# Design review: a minibinder against translation initiation factor IF-3

The target was translation initiation factor IF-3 from Clostridia.

Target sequence: MKDYQINEQIRDRQVTLIDFEGKNLGVMSAYDAQRIADEQGLDLVKIAPQSVPPICKLMDYDKFRFDSIKKEKEAKKNQKIVKIKEVQLSIVIDVGDINVKAKKANGFIADGDKVRVVIRMRGRQNKRPELGMKVMEQFFQKIEGAVMEQAPAIEGNTIKMQLAPAKK

Starting binder sequence: SPSEEEEELLSDYSEEERQRIVHIHLLREVIEPLMEELMELMARYAASGGGPEAPEIMRQIMSIMAIIRILMEALMELLQ

Structure prediction before any mutation:
């Protein structure tokens, strides 16, 4: 199924023509619009088929298509690729284990990754979620160079927090 | 060569993704100069002071606004 009709594929009697520089040339016959395109060595491209008359533009379609995809690929390369690493804590974790887990999280943050911190509560622990919140606070105090992208939240028997690298 | 570079770029996207990318870029490239033309016409209309050329300038303004509206609606639909 074609999204675009170009040149002889355009069967409409009249079109609204926009020239190569982007100026509105108004409504004219499709035949006259195609003649203008041919004289300039350009394509006649139907860009808004839903309007009456349809809106057409003069351009070098193959070059425009290639340049558009190239620009999009380059724009996506400028976006950072961010991975999310998971660090799991025990609700009964001691200070030594917190330090080990924090070093690992700090490493991920230094690499530019986000960190999802998870505490899973079991049995009687579900009745005391404040203990898990305290562990999250103690853990966050040992993190450097990060902001809390998502604050600790209780979801069922799990507490989750998400950290992201500070931009500066 | 252009064909080799084109093939590499195209392999990163499906045909539908390529068509959507091209359509979005096309609409933006067409809307921008039309917005500039509209601004120039609005300035001419204000400078005409309601003189004999003002009705024709207003007709051109209304025509370009209708075109821009159609293109903007199409662009917004693609960006959803």
């Amino acid at each position: 199924m074609k999204d675009y009709q170009i040149n002889e594929q355009i069967r409409d009697r009249q079109v609204t023509l926009i020239d190569f520089e982007g100026k509105n040339l108004g409504v004219m016959s499709a035949y006259d619009a195609q003649r203008i395109a041919d004289e300039q060595g350009l394509d006649l491209v139907k860009i808004a088929p839903q309007s009456v008359p349809p809106i057409c533009k003069l351009m070098d379609y193959d070059k425009f298509r290639f340049d558009s995809i190239k620009k999009e690929k380059e724009a996506k390369k400028n976006q950072k690729i961010v991975k999310i690493k998971e660090v799991q804590l025990s609700i009964v974790i001691d200070v030594g284990d917190i330090n080990v887990k924090a070093k690992k999280a700090n490493g991920f943050i230094a690499d530019g990754d986000k960190v999802r911190v998870v505490i899973r509560m079991r049995g009687r622990q579900n009745k005391r979620p404040e203990l898990g919140m305290k562990v999250m606070e103690q853990f966050f105090q040992k993190i450097e160079g990060a902001v809390m992208e998502q604050a600790p939240a209780i979801e069922g028997n799990t507490i989750k927090m998400q950290l992201a690298p500070a931009k500066k | 060569s252009p064909s080799e570079e084109e093939e590499e770029l195209l392999s990163d996207y499906s045909e539908e993704e390529r068509q959507r990318i091209v359509h979005i870029h096309l609409l933006r490239e067409v809307i921008e100069p039309l917005m500039e033309e509209l601004m120039e016409l609005m300035a001419r209309y204000a400078a005409s002071g309601g003189g004999p050329e003002a009705p024709e300038i207003m007709r051109q303004i209304m025509s370009i606004m209708a075109i821009i509206r159609i293109l903007m609606e199409a662009l917004m639909e693609l960006l959803q």

All structures and binding effects described here were predicted by computation, not measured.

## His25→Tyr/Ile67→Met

The His25→Tyr/Ile67→Met variant's predicted grip on the target was about the same as that of its parent, the starting binder. Tyr25 kept histidine's contacts with target Phe64, Ser68 and Glu72, and its larger ring reached target Lys71. Met67 stayed against target Thr16 and added Ile55. Contacts lost by binder Val30 and Ile70 may have offset these gains, and neither mutation was kept.

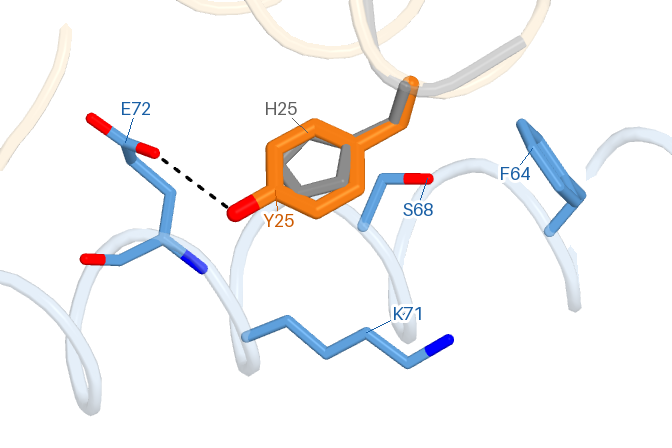
His25→Tyr, with the old side chain gray, the new one orange, and target Phe64, Ser68, Lys71 and Glu72 blue. Only one of the repeated predictions is pictured each time, with dashes for its possible hydrogen bonds; a bond that most other predictions lack is treated as absent in the text.

## Ile64→Thr

The modelled interface after Ile64→Thr was plausibly as stable as before. Isoleucine had only grazed target Asn24, whereas threonine hydrogen-bonded to it, as did binder Ser63. Such bonds may gain little when they replace bonds to water. The parent was retained.

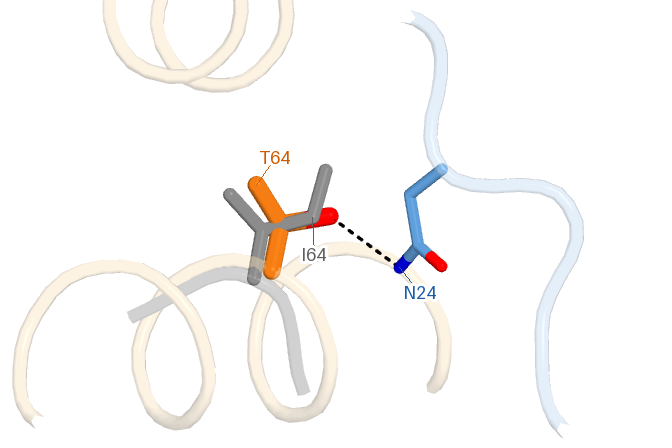
Ile64→Thr beside target Asn24.

## Glu37→Met

Glu37→Met, in the binder's second helix, greatly weakened predicted binding and was dropped. Glutamate had hydrogen-bonded to the backbone of target Asn24, while methionine merely brushed target Gly22. Binder His23, Val30 and Pro33 also lost contacts, suggesting that the carboxylate helped hold the whole helix in place.

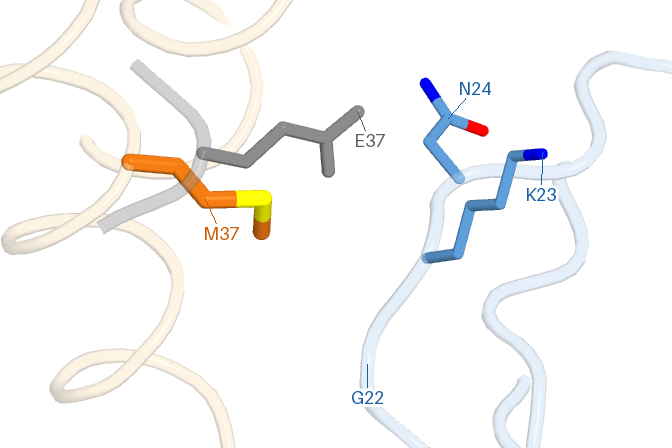
Glu37→Met with target Gly22, Lys23 and Asn24.

## Glu8→Tyr

Glu8→Tyr gave a binder predicted to be about as tight as the parent, which stayed in place. Glutamate had hardly reached target Lys73. Tyr8 hydrogen-bonded to that lysine through its own backbone, which suggested that the ring itself had little to do.

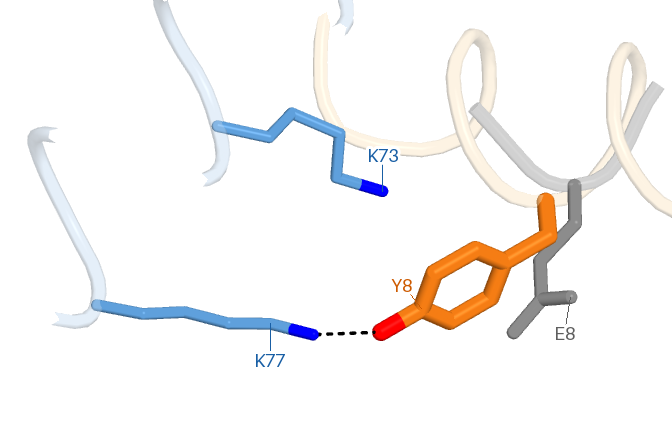
Glu8→Tyr with target Lys73 and Lys77.

## Glu6→Ile

Under Glu6→Ile, the computed interface became neither stronger nor weaker. Isoleucine still rested on target Phe66 but gave up the salt bridge to target Arg65. Binder Glu15 paired with that arginine instead, possibly compensating. The mutation was not kept.

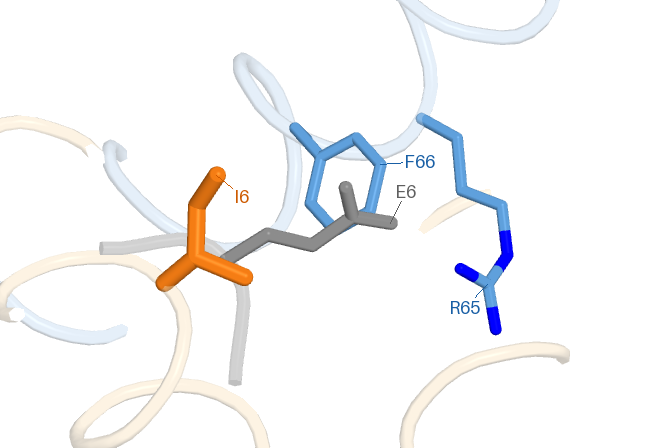
Glu6→Ile beside target Arg65 and Phe66.

## Leu26→Phe

The binder bearing Leu26→Phe was predicted to engage the target far less tightly than the parent. Leucine, in the second helix, had sat against a hydrophobic patch of target Tyr4, Ile47, Met59 and Phe64. Phenylalanine also reached target Val45, but binder His23 lost its hydrogen bond to the target's Ile47 backbone, and binder Leu71 left target Ile55. The rigid ring was probably too bulky, and leucine stayed.

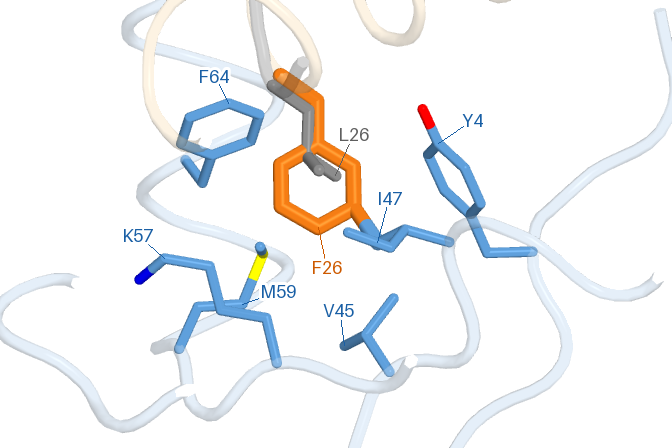
Leu26→Phe among target Tyr4, Val45, Ile47, Met59 and Phe64.

## Ile67→Leu/Leu71→Tyr

The Ile67→Leu/Leu71→Tyr variant's predicted grip was looser than the parent's. In the third helix, Leu67 lost target Thr16, while Tyr71 traded target Ile47 and Ile55 for Ala48 and a hydrogen bond to the Gln50 backbone. The binder shifted, and its His25 no longer bonded to target Glu72. Lost hydrophobic packing was a plausible cause, though neither mutation could be blamed alone. Both were dropped.

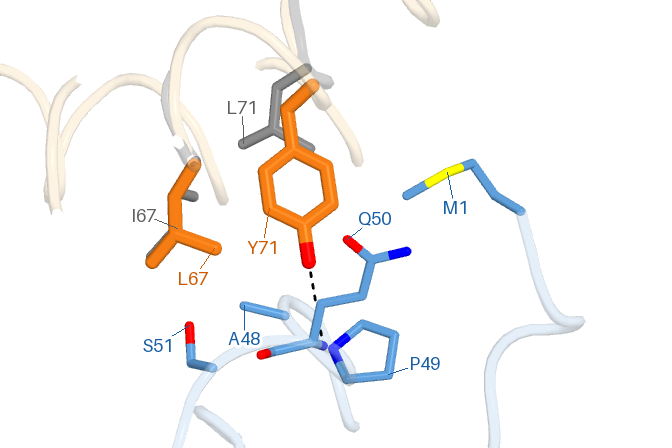
Ile67→Leu/Leu71→Tyr near target Ala48, Gln50 and Ser51, with the old binder overlaid on the new pose.

## Leu9→Arg

The modelled interface after Leu9→Arg was more stable, and this design became the parent. Leucine, in the first helix, had lain against target Phe66, Lys70 and Lys73. Arginine kept the Lys73 contact and added a hydrogen bond to it through its own backbone, despite sitting near the like charge of Lys70.

Binder Leu10, Gln19 and His23 gained contacts with target Ile69, Asp3 and Met1, respectively, while the losses included binder Glu5's salt bridge to target Lys70. The benefit may have come from this wider resettling, since the local contacts did not clearly explain it.

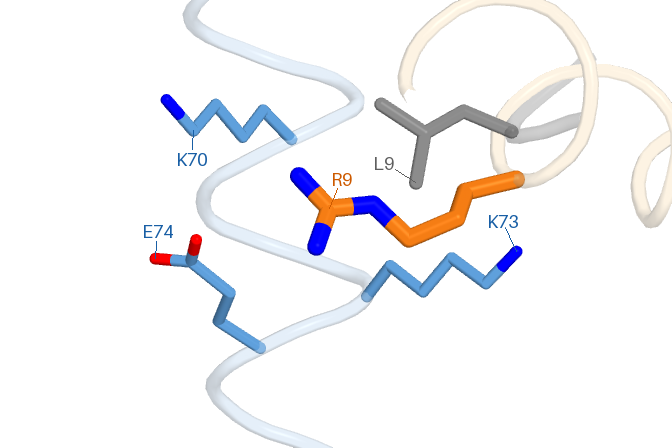
Leu9→Arg near target Lys70, Lys73 and Glu74, with the old binder overlaid on the new pose.

## Arg9→Val

Arg9→Val weakened predicted binding, so arginine stayed. Valine exchanged the interactions with target Lys73 for packing against Phe66, Ile69 and Lys70. That looked chemically reasonable, but binder Gln19 lost target Asp3 and binder Val22 lost target Tyr61, which may have mattered more.

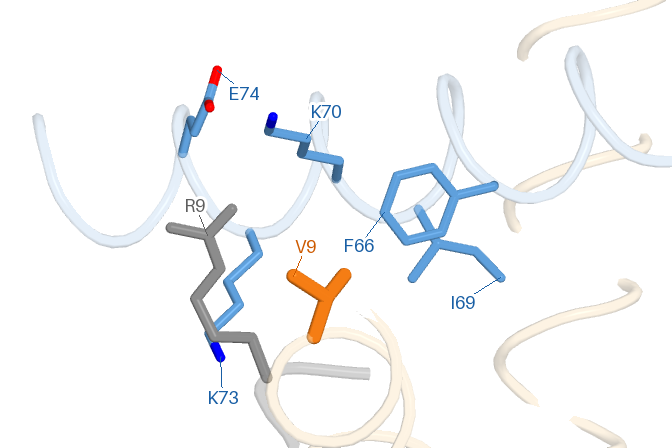
Arg9→Val with target Phe66, Ile69, Lys70 and Lys73.

## Glu7→Ser

Glu7→Ser gave a binder expected to be about as tight as the parent and was not adopted. Neither residue touched the target consistently. Nearby, binder Asp12 lost its salt bridge to target Lys73 and binder Tyr13 reached target Lys76, with little apparent net effect.

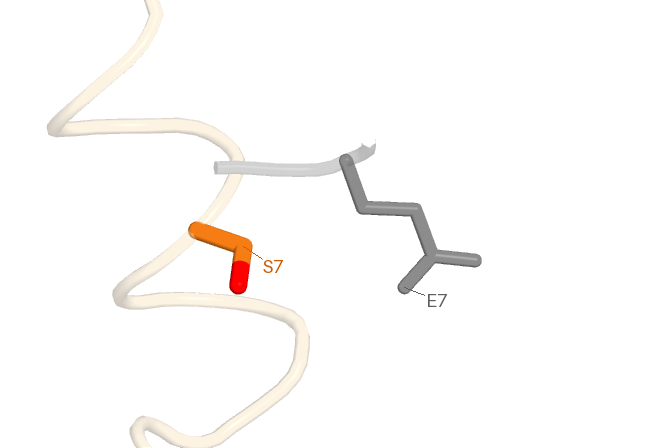
Glu7→Ser, with the old binder overlaid on the new pose and no target residue close enough to draw.

## Ile70→Thr

Under Ile70→Thr, the computed interface became stronger, and the mutation joined Arg9 in the parent. Isoleucine, in the third helix, had touched target Gln50, Ser51 and Ile55, and threonine kept Gln50 and Ile55. Elsewhere, binder His23 gained packing and a hydrogen bond with target Asp3, and binder Leu26 reached target Tyr61. A smaller, more polar side chain may have suited the target's polar loop and let the second helix seat better.

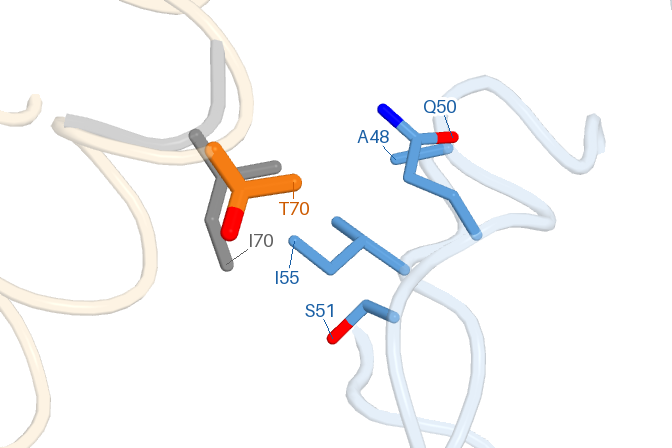
Ile70→Thr with target Ala48, Gln50, Ser51 and Ile55.

## Arg9→Val on the Thr70 parent

With Thr70 present, the binder bearing Arg9→Val was predicted to engage the target far less tightly than the parent. Arginine had only skimmed target Lys73 here, and valine rested on target Ile69, so direct contacts did not explain the size of the loss. Binder Val22 again lost target Tyr61, and binder His23 let go of target Asp3. Arginine was retained.

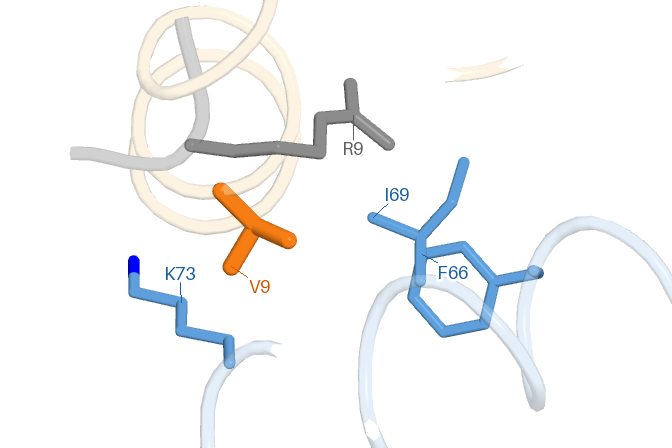
Arg9→Val beside target Phe66, Ile69 and Lys73.

## Arg9→Val/Met35→Arg

The Arg9→Val/Met35→Arg variant's predicted grip was looser than the parent's, and the pair was dropped. Val9 met target Phe66, Ile69 and Lys70, while binder position 35 had no lasting target contact before or after. Binder Glu5 regained its salt bridge, but the links from binder Val22 to target Tyr61 and from binder His23 to target Asp3 suffered again, consistent with an indirect cost of valine.

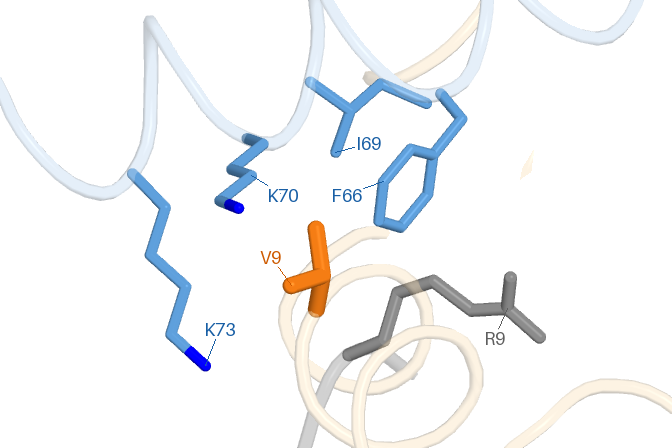
Arg9→Val near target Phe66, Ile69, Lys70 and Lys73, with the old binder overlaid on the new pose.

## Met76→Ala

The modelled interface after Met76→Ala was plausibly as stable as before. Neither side chain at this third-helix position steadily engaged the target, so trimming it presumably removed little of use. The parent was unchanged.

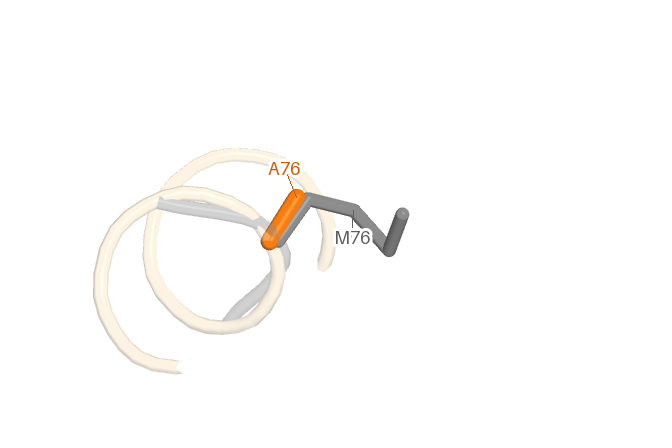
Met76→Ala, with no target residue close enough to draw.

## His25→Tyr

His25→Tyr on its own weakened predicted binding and was not kept. Tyrosine preserved the hydrogen bond to target Glu72 and added packing against it and Lys71. However, binder His23 lost target Asp3 and binder Leu26 lost target Tyr61. The starting binder had lacked those contacts, which might explain why it tolerated tyrosine, although Met67 had accompanied that earlier mutation.

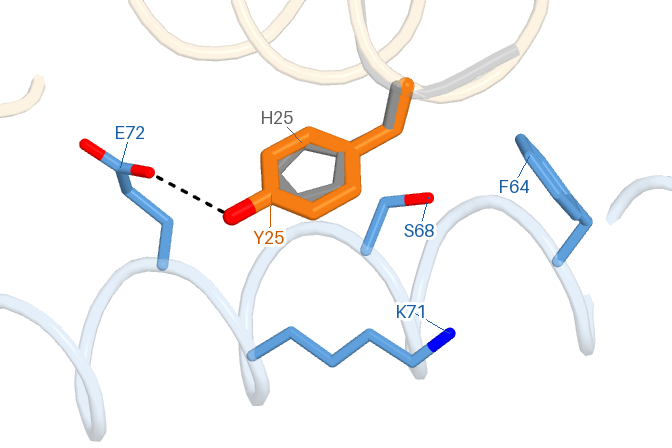
His25→Tyr with target Phe64, Ser68, Lys71 and Glu72.

## Ile67→Asn

Ile67→Asn gave a binder predicted to be far looser than the parent. Isoleucine had spanned Thr16 and Ile55 on the target's strands, whereas asparagine touched only Ile55. Contacts with target Asp3 and Tyr61 were lost too. A polar amide was probably a poor substitute for branched hydrocarbon on this surface, and isoleucine stayed.

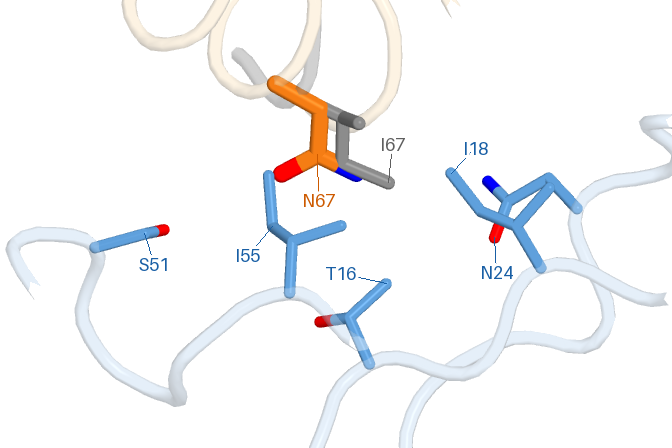
Ile67→Asn among target Thr16, Ile18, Asn24, Ser51 and Ile55.

## His25→Tyr/Met35→Arg

Under His25→Tyr/Met35→Arg, the computed interface became weaker, and the parent was retained. Tyr25 again extended to target Lys71, and Arg35, like methionine, found no steady partner on the target. Binder Val22 lost target Tyr61, and binder His23 once more lost target Asp3, suggesting that the larger ring disturbed the seating of its helix.

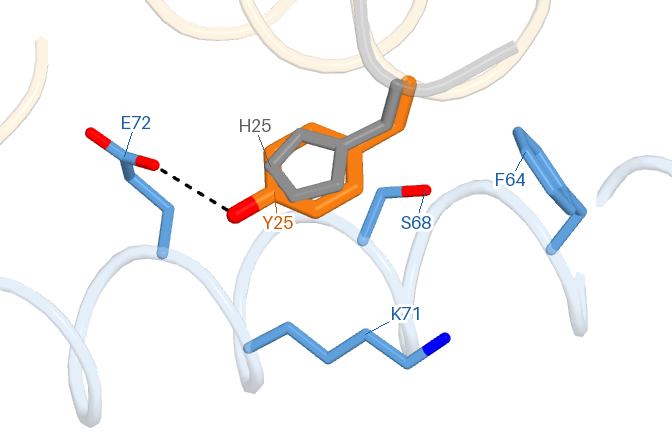
His25→Tyr in the double mutant, beside target Phe64, Ser68, Lys71 and Glu72.

## Gln19→Asn/Leu26→Val

The binder bearing Gln19→Asn/Leu26→Val was predicted to engage the target more tightly than the parent, and both mutations were kept. Glutamine had hydrogen-bonded to the backbone of target Asp3. The shorter asparagine still touched Asp3 but bonded to the target's Met1 backbone and Arg65. Val26 retained target Tyr4, Ile47, Met59 and Phe64 while giving up Tyr61.

Binder Val22 lost target Phe64, and binder Glu29 lost a salt bridge to target Lys71. The new hydrogen bonds, an easier fit at binder position 26, or both may have outweighed these losses, but neither mutation was tried alone.

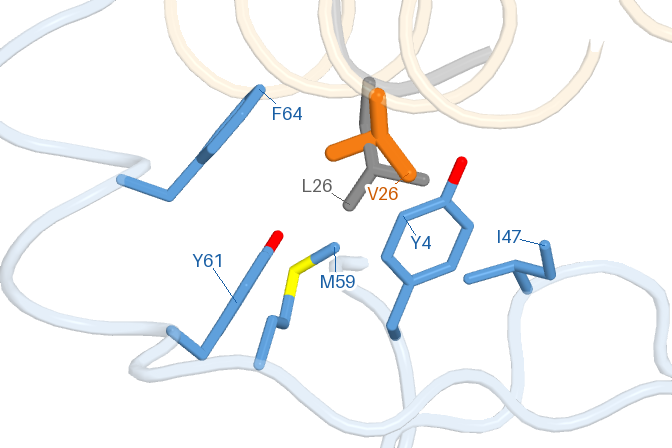
Leu26→Val among target Tyr4, Ile47, Met59, Tyr61 and Phe64.

## Leu9→Arg/Gln19→Asn/Leu26→Val/Ile70→Thr

The best design overall carried Leu9→Arg/Gln19→Asn/Leu26→Val/Ile70→Thr. It was predicted to bind far better than the starting binder, with a confidently modelled interface.

Final binder sequence: SPSEEEEERLSDYSEEERNRIVHIHVLREVIEPLMEELMELMARYAASGGGPEAPEIMRQIMSIMAIIRTLMEALMELLQ

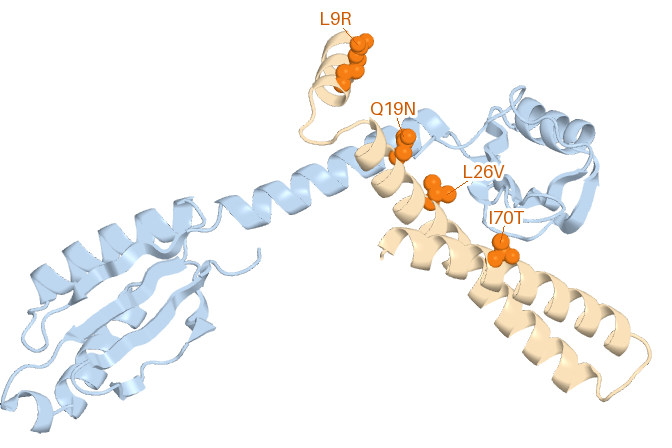
The final complex, with the target pale blue, the binder pale orange and the side chains that differ from the start as orange spheres.

The predictions favored an interface carried by the binder's second helix, with compact aliphatic residues at positions 22, 26 and 30 against the target surface around Tyr4, Ile47, Met59 and Tyr61. Polar residues flanked this core: binder Asn19 and His23 met the target's N-terminus, and binder Glu37 bonded to the backbone of target Asn24. On the third helix, the predictions favored a hydrophobic residue at 67 that reached target Thr16, and threonine over isoleucine at 70. On the first, they preferred arginine at 9 to leucine or valine, for unclear reasons.

The binder substitutions to avoid were Phe26, Met37, Asn67, Val9, the Leu67/Tyr71 pair and, once Arg9 and Thr70 were present, Tyr25. Larger rings at 25 and 26 touched more of the target without improving predicted binding, probably because they cost contacts elsewhere.